Researcher: The target is a rhodanese domain-containing protein from Bacteroidota.

Target sequence: MKFISPKELKALIDSKTDFILIDTREPEKYEACHISGAVSMPQLQLPSMLNKIDPKKKIIIYCIYGIKSEQVYIYLKDKLKIKDLSILEGGIYQYAMEIDQGMAV

Starting binder: QKEKKIQRIFSNIFKNLGEARKSIRELKKFFRKNTAKFVKVFRKNGFDSDEIEEAFEKLDSFFQKAEKALQ

Predicted complex (target, then binder):
């Protein structure tokens, strides 16, 4: 299981690296506040959204704490042949505190 | 058993900070800044992902209620 730190994610965003950032939280939480460039794919909706995920891209998933993302990780690895999948360690909570304290999470 | 173990972990963390009544906001910030560290501590103490998630949701609810009560 592969993890990425908030600083590493920030670096990818700042360098405009080609990757997909997936917010697996409920839609209401995404609409209220999300990491820049994240697409909303709530965990409960993932089975109907698999065709929207390009498994050849670098993919980073996140949730609130980085815990439920482990279940999503196992699920996506089982359903898709993703070459590069990572979990944001500490979720959006830690990202906001370390990177962008202006986020209203 | 595991619920009491969870309570002991959080009690020890707060005791080490010496933080009794300083600021609920500072404790919340500390938790959020160190979320990954807390996950590792709980796993070292034998908790699975569902148990850790539940513990964190309870703690988060406490912070929100306490913040409102102190406003």
């Amino acid at each position: 299981m592969k993890f990425i730190s908030p600083k590493e994610l920030k670096a990818l965003i700042d360098s405009k690296t080609d990757f997909i950032l997936i917010d697996t939280r409920e839609p209401e939480k995404y609409e209220a506040c999300h990491i820049s460039g994240a697409v909303s794919m709530p965990q409960l909706q993932l089975p109907s959204m698999l065709n929207k995920i390009d498994p050849k891209k670098k993919i980073i998933i996140y949730c609130i704490y980085g815990i439920k993302s482990e279940q999503v990780y196992i699920y996506l690895k089982d359903k898709l042949k993703i070459k590069d999948l990572s979990i944001l360690e500490g979720g959006i909570y830690q990202y906001a505190m370390e990177i962008d304290q202006g986020m209203a999470v | 058993q595991k619920e009491k173990k969870i309570q002991r972990i959080f009690s020890n963390i707060f005791k080490n900070l010496g933080e009794a009544r300083k600021s609920i906001r500072e404790l919340k910030k500390f938790f959020r800044k160190n979320t990954a560290k807390f996950v590792k501590v709980f796993r070292k103490n034998g908790f699975d992902s569902d148990e850790i998630e539940e513990a964190f949701e309870k703690l988060d609810s406490f912070f929100q209620k306490a913040e409102k009560a102190l406003q």

Modeller: All structures and binding effects here are inferred by computation, not measured.

Researcher: The first trial puts serine in place of both Thr35 and Ala36 in the binder's second helix. Thr35 touches the target's Tyr65 and Gly90, and Ala36 its Glu89 and Gln94. What does that do to binding?

Modeller: It impairs predicted binding, leaving no reliable pose. A lost methyl at 35 or an added hydroxyl at 36 may spoil the fit. The starting design remains the parent, the best so far, on which each trial builds.

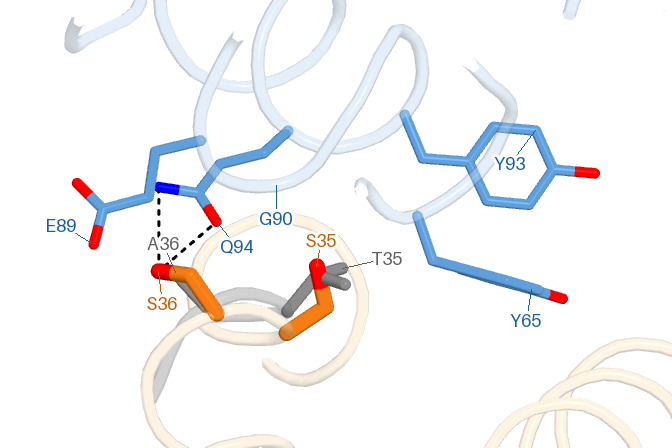
Serines in place of Thr35 and Ala36, with old side chains gray, new ones orange, and target residues, including Tyr65, Gly90 and Gln94, blue. Here and below, any dashes link polar atoms that lie close in one sampled model; the description keeps to bonds found in a majority of the models.

Researcher: Arg43, in the same helix, forms a salt bridge with target Glu70. With asparagine in its place, is the binder a weaker or stronger partner?

Modeller: Weaker, by prediction, and its placement is uncertain. Asparagine is neutral and probably too short to reach the glutamate.

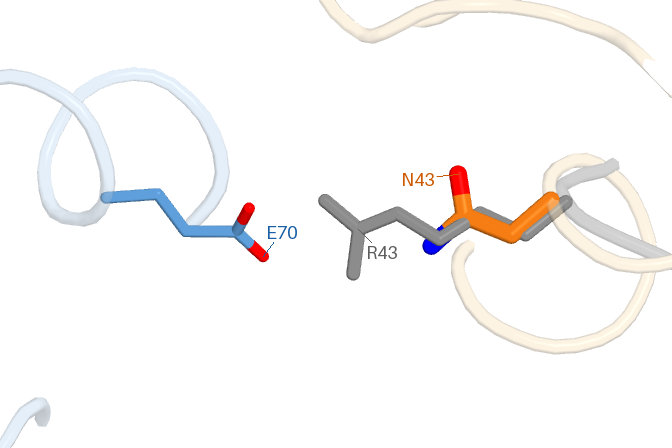
Asparagine in place of Arg43, with target Glu70.

Researcher: Second-helix Lys29 lies against target Met97, and Ala36 against target Glu89. Would asparagine in place of Lys29 and threonine in place of Ala36 hurt binding?

Modeller: Yes, they're predicted to hurt badly. No clear pose emerges. Branched threonine may crowd a close approach, though either mutation could be responsible.

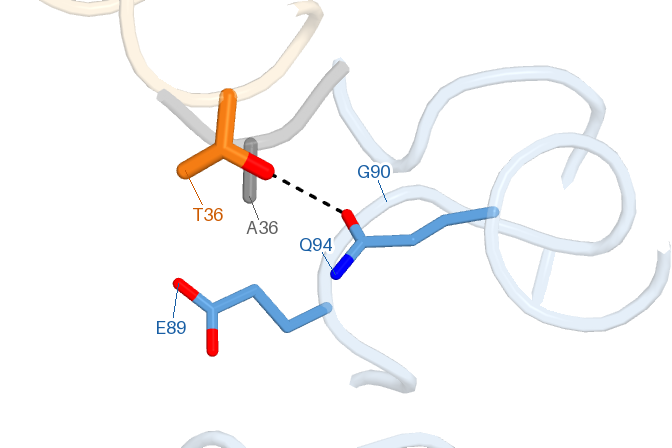
Threonine in place of Ala36, with target Glu89, Gly90 and Gln94.

Researcher: Explain the effect of alanine in place of Arg32 and valine in place of Ile52. Second-helix Arg32 hydrogen-bonds to the target's Tyr93 and Val105 backbone and touches its Met97; third-helix Ile52 meets its Ile67.

Modeller: Modelled binding suffers, with no dependable pose. Both side chains shrink, and losing arginine's reach plausibly contributes.

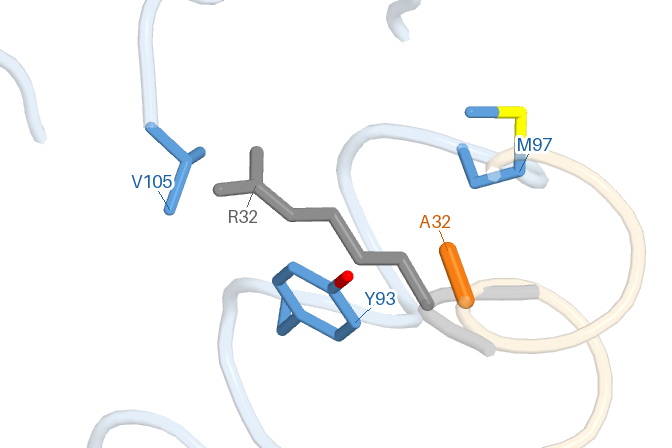
Alanine in place of Arg32, with target Tyr93, Met97 and Val105.

Researcher: Second-helix Phe31 touches target Tyr65 and Tyr93, while Arg43 pairs with target Glu70. Is binding weaker or stronger with tyrosine in place of Phe31 and lysine in place of Arg43?

Modeller: Weaker, the prediction suggests, and the complex is poorly defined. The added hydroxyl may fit badly, or lysine may bridge less well.

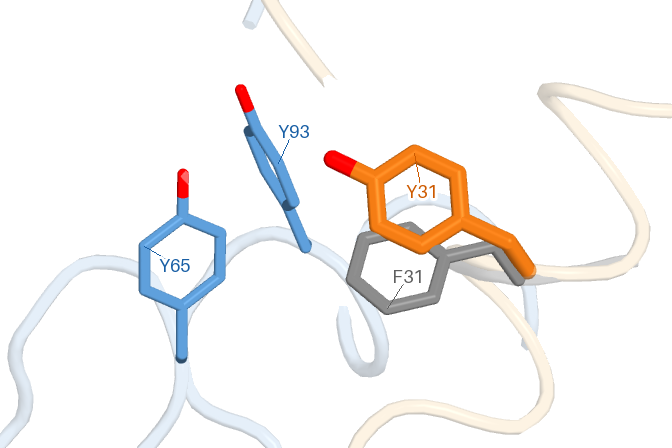
Tyrosine in place of Phe31, with target Tyr65 and Tyr93.

Researcher: Third-helix Phe56 rests against target Tyr65 and Ile67, its backbone hydrogen-bonding to that tyrosine. Would histidine in its place hurt?

Modeller: Yes, it's predicted to hurt greatly. The binder finds no convincing position, perhaps because a more polar ring suits this hydrophobic patch poorly.

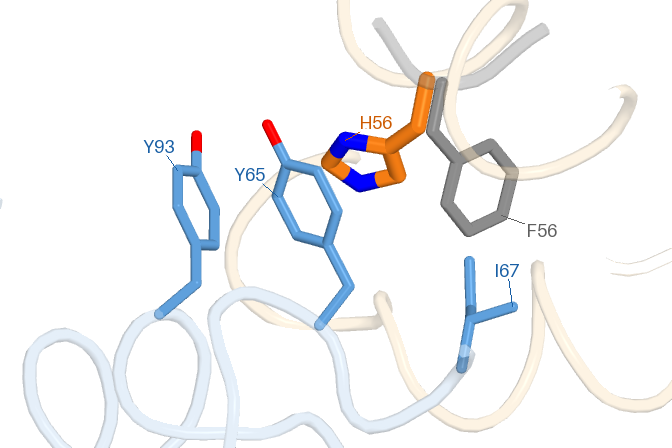
Histidine in place of Phe56, with target Tyr65, Ile67 and Tyr93.

Researcher: What does serine in place of Ala36 do alone? The alanine touches target Glu89, and its backbone bonds to target Gln94.

Modeller: It leaves predicted binding about unchanged, so the parent stays. Serine keeps both contacts and adds a hydrogen bond to Gln94 without evident benefit. The first trial's loss therefore probably involves the binder's Ser35.

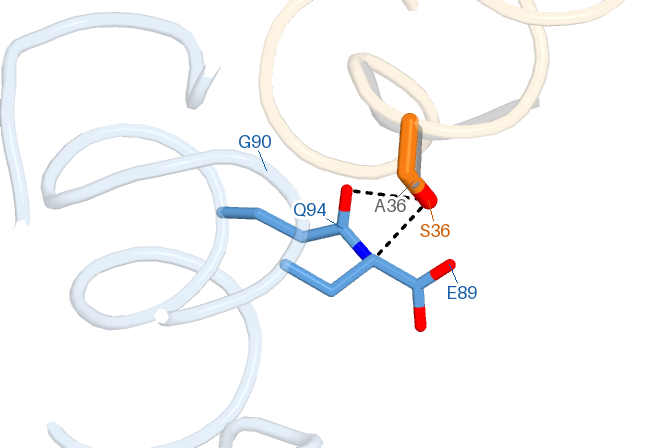
Serine in place of Ala36, with target Glu89, Gly90 and Gln94.

Researcher: Second-helix Lys40 forms a salt bridge with target Glu89, and third-helix Asp50 hydrogen-bonds to target Gln71. Do asparagine in place of Lys40 and glutamate in place of Asp50 make a weaker or stronger partner?

Modeller: Apparently neither, as modelled, and they aren't kept. Both residues lose steady contact with the target, suggesting these polar links are dispensable.

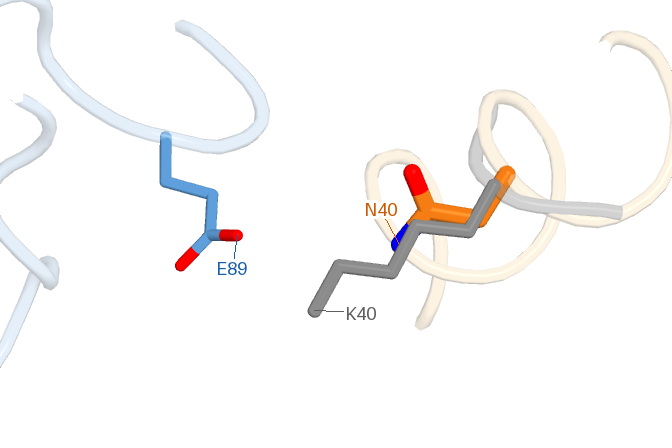
Asparagine in place of Lys40, with target Glu89.

Researcher: Would leucine in place of Asp50 and asparagine in place of Asp60 hurt? These third-helix aspartates hydrogen-bond to target Gln71 and Tyr93, respectively.

Modeller: Yes, they're expected to hurt, and the pose becomes doubtful. Since Asp50's bond seems dispensable, the cost may come from neutralizing Asp60 or from putting leucine in polar surroundings.

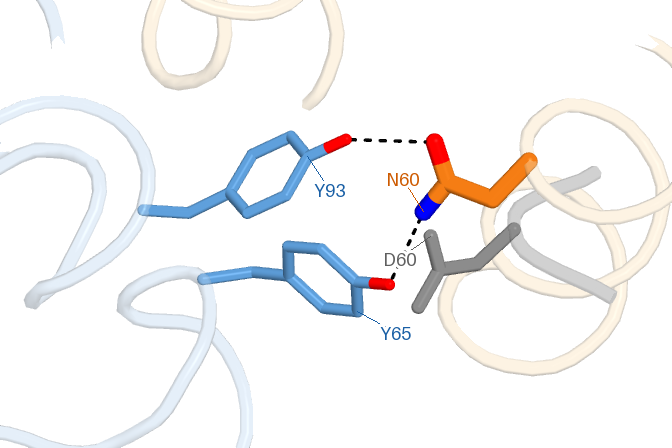
Asparagine in place of Asp60, with target Tyr65 and Tyr93.

Researcher: Explain the effect of isoleucine in place of Lys29 and tryptophan in place of Glu53. Lys29 touches target Met97; third-helix Glu53 touches target Tyr65 and pairs with target Lys68.

Modeller: Computed binding is about the same, so the parent stands. Ile29 still meets Met97, and Trp53 covers target Tyr65, Ile67 and Lys68. Binder Glu57 gains contact with Tyr65, while Phe31 leaves target Tyr93. New packing may offset the lost salt bridge.

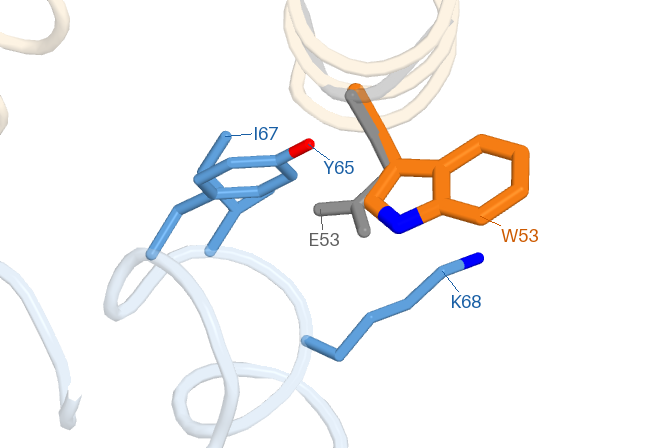
Tryptophan in place of Glu53, with target Tyr65, Ile67 and Lys68.

Researcher: Is the binder weaker or stronger with lysine in place of Arg32, which reaches target Tyr93, Met97 and Val105?

Modeller: Weaker, by prediction, with no settled pose. Positive charge alone seems insufficient; arginine's flat guanidinium group can both pack and donate several hydrogen bonds.

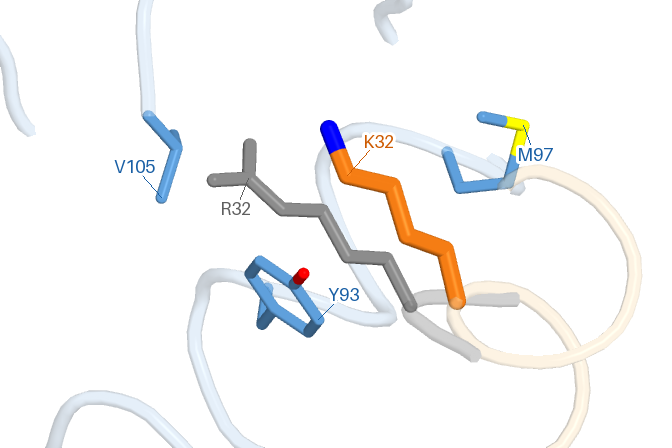
Lysine in place of Arg32, with target Tyr93, Met97 and Val105.

Researcher: Would valine in place of Thr35, against target Tyr65 and Gly90, hurt how the binder sticks?

Modeller: No, it's predicted to help, actually, and this becomes the parent. Valine keeps both contacts, and the backbones of Val35 and Arg32 gain hydrogen bonds to target Gln94, though Phe31 leaves target Tyr93. Swapping hydroxyl for methyl preserves the shape and probably suits a snug, nonpolar site.

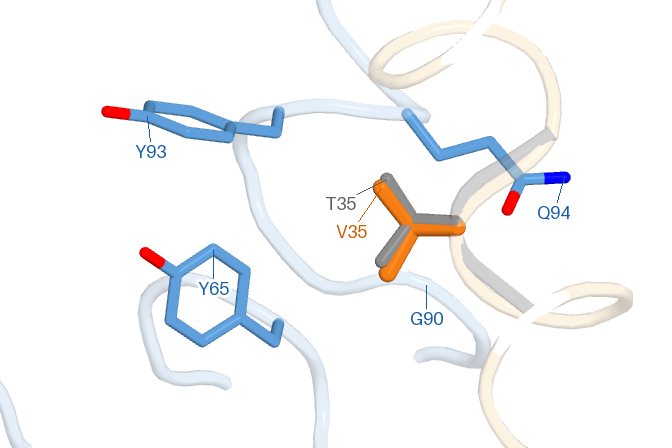
Valine in place of Thr35, with target Tyr65, Gly90, Tyr93 and Gln94.

Researcher: What do serine in place of Asn34 and isoleucine in place of Ser49 do? Second-helix Asn34 only grazes target Gln94, and third-helix Ser49 brushes target Ile67 and Glu70.

Modeller: They severely impair predicted binding, and no trustworthy pose remains. Such faint contacts don't explain that, although bulky isoleucine might crowd the interface.

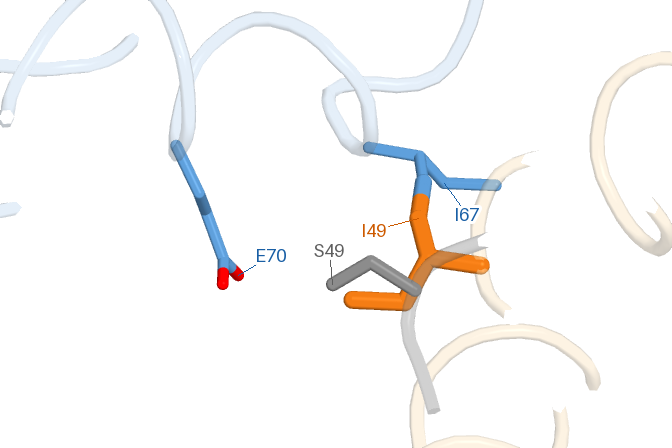
Isoleucine in place of Ser49, with target Ile67 and Glu70.

Researcher: Second-helix Lys37 has no lasting target contact, while Glu53 meets target Tyr65 and Lys68. Is binding weaker or stronger with leucine in place of Lys37 and histidine in place of Glu53?

Modeller: Stronger, the prediction suggests, and both join the parent. His53 gives up the salt bridge but lies against target Tyr65, Ile67 and Lys68; Leu37 stays off the target. Ring packing or a steadier helix could be responsible.

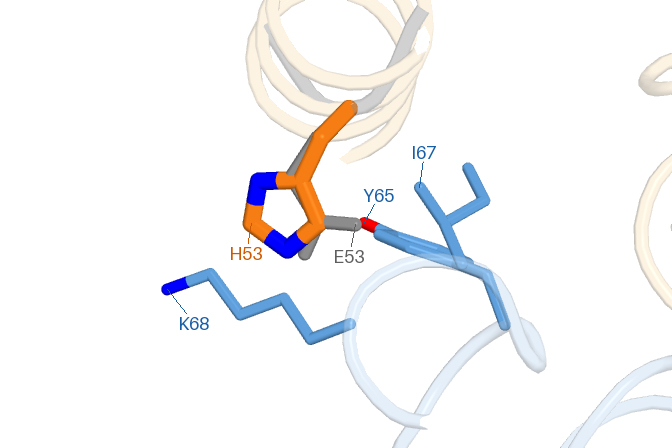
Histidine in place of Glu53, with target Tyr65, Ile67 and Lys68.

Researcher: Would tyrosine in place of Phe56 and leucine in place of Asp60 hurt? Phe56 covers target Tyr65 and Ile67, and Asp60 hydrogen-bonds to target Tyr93.

Modeller: Yes, they're predicted to hurt severely, leaving the pose unresolved. Tyrosine may bring a hydroxyl into a nonpolar patch, and leucine's side chain cannot hydrogen-bond; either could matter.

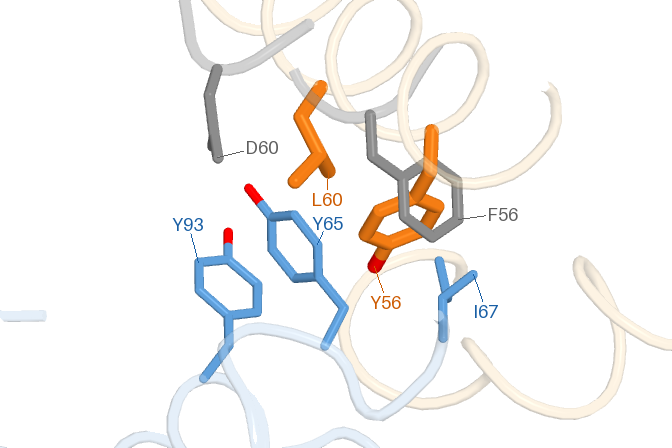
Tyrosine in place of Phe56 and leucine in place of Asp60, with target Tyr65, Ile67 and Tyr93.

Researcher: Explain the effect of glutamine in place of Lys33 and methionine in place of Ile52. Second-helix Lys33 touches target Met97, its backbone bonding to target Gln94, and Ile52 meets target Ile67.

Modeller: They impair modelled binding. Both packing contacts survive and binder Asp50 gains a salt bridge to target Lys68, but the backbone bond disappears. That loss or methionine's different shape may be the cost.

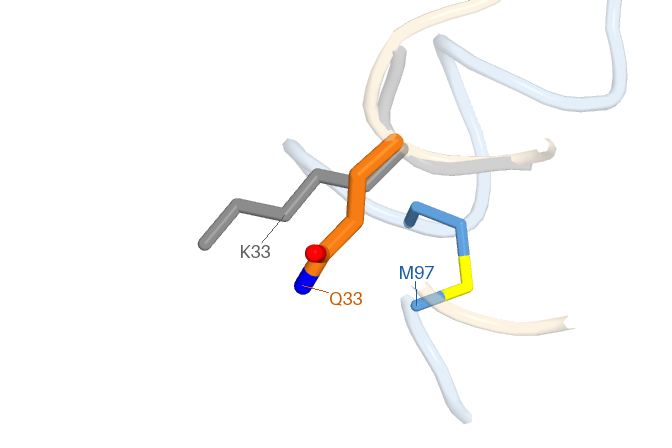
Glutamine in place of Lys33, with target Met97.

Researcher: Val35 sits against target Tyr65 and Gly90. Does tyrosine in its place make a weaker or stronger partner?

Modeller: Far weaker, by prediction, with no credible pose. The ring is probably too large for a site that valine fills well.

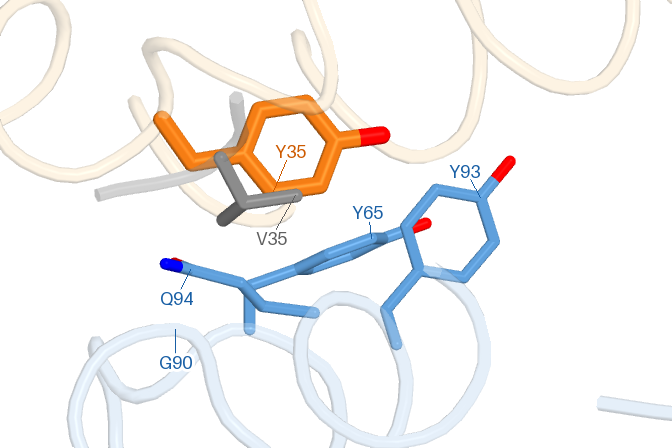
Tyrosine in place of Val35, with target Tyr65, Gly90, Tyr93 and Gln94.

Researcher: Ser23, in a binder loop, makes no consistent target contact. Would proline in its place hurt?

Modeller: No, it's expected to help, and it joins the parent. Proline doesn't engage the target either, so contacts don't explain the gain. It may stiffen the loop and steady the second helix.

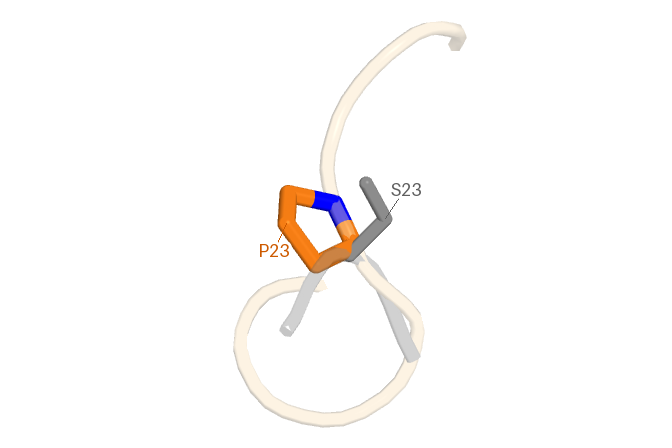
Proline in place of Ser23, with no target residue near enough to draw.

Researcher: What does glutamate in place of Lys28 do? This second-helix lysine has no stable target contact.

Modeller: It impairs predicted binding. Glu28 also stays off the target, but binder Glu57 loses its packing and hydrogen bond with target Tyr65, while binder Asp60 gains a bond to that tyrosine. The charge reversal may act indirectly.

Researcher: Which design is best overall?

Modeller: The one carrying Pro23, Val35, Leu37 and His53. It's predicted to bind far better than the start, with a confidently modelled interface.

Final binder: QKEKKIQRIFSNIFKNLGEARKPIRELKKFFRKNVALFVKVFRKNGFDSDEIHEAFEKLDSFFQKAEKALQ

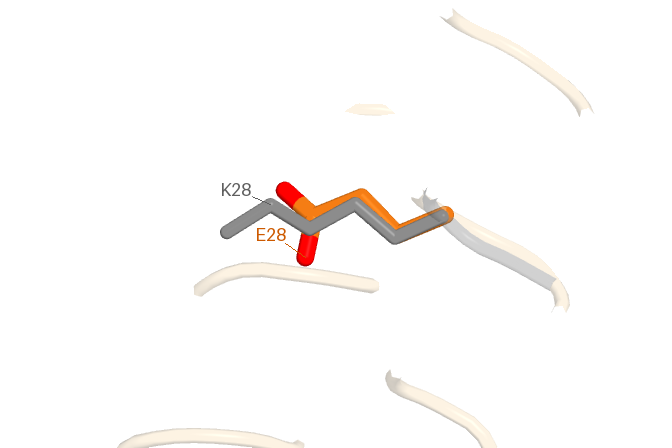
Glutamate in place of Lys28, with no target residue near enough to draw.



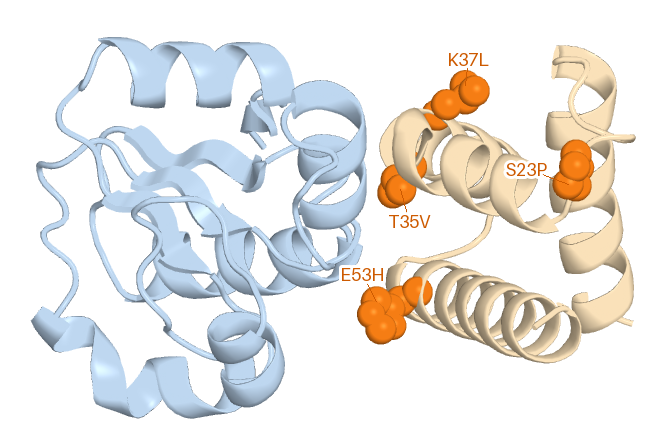
The final complex, with the target pale blue, the binder pale orange, and side chains that differ from the start as orange spheres.

Researcher: What does this target want from a binder?

Modeller: The predictions favor two helices covering the target's Tyr65, Ile67, Tyr93 and Met97, with backbone hydrogen bonds to its Gln94. On the binder, they favor compact, nonpolar valine at 35, phenylalanine at 56, arginines at 32 and 43, and a small residue at 36. Away from the interface, they prefer Pro23 and Lys28.

Paired mutations give less certain support to Phe31, Ser49, Ile52, His53 and Asp60, while the polar links from 40 and 50 look optional. The predictions argue against shrinking or greatly enlarging 35, putting polar rings at 56, shortening either arginine, or reversing the charge at 28.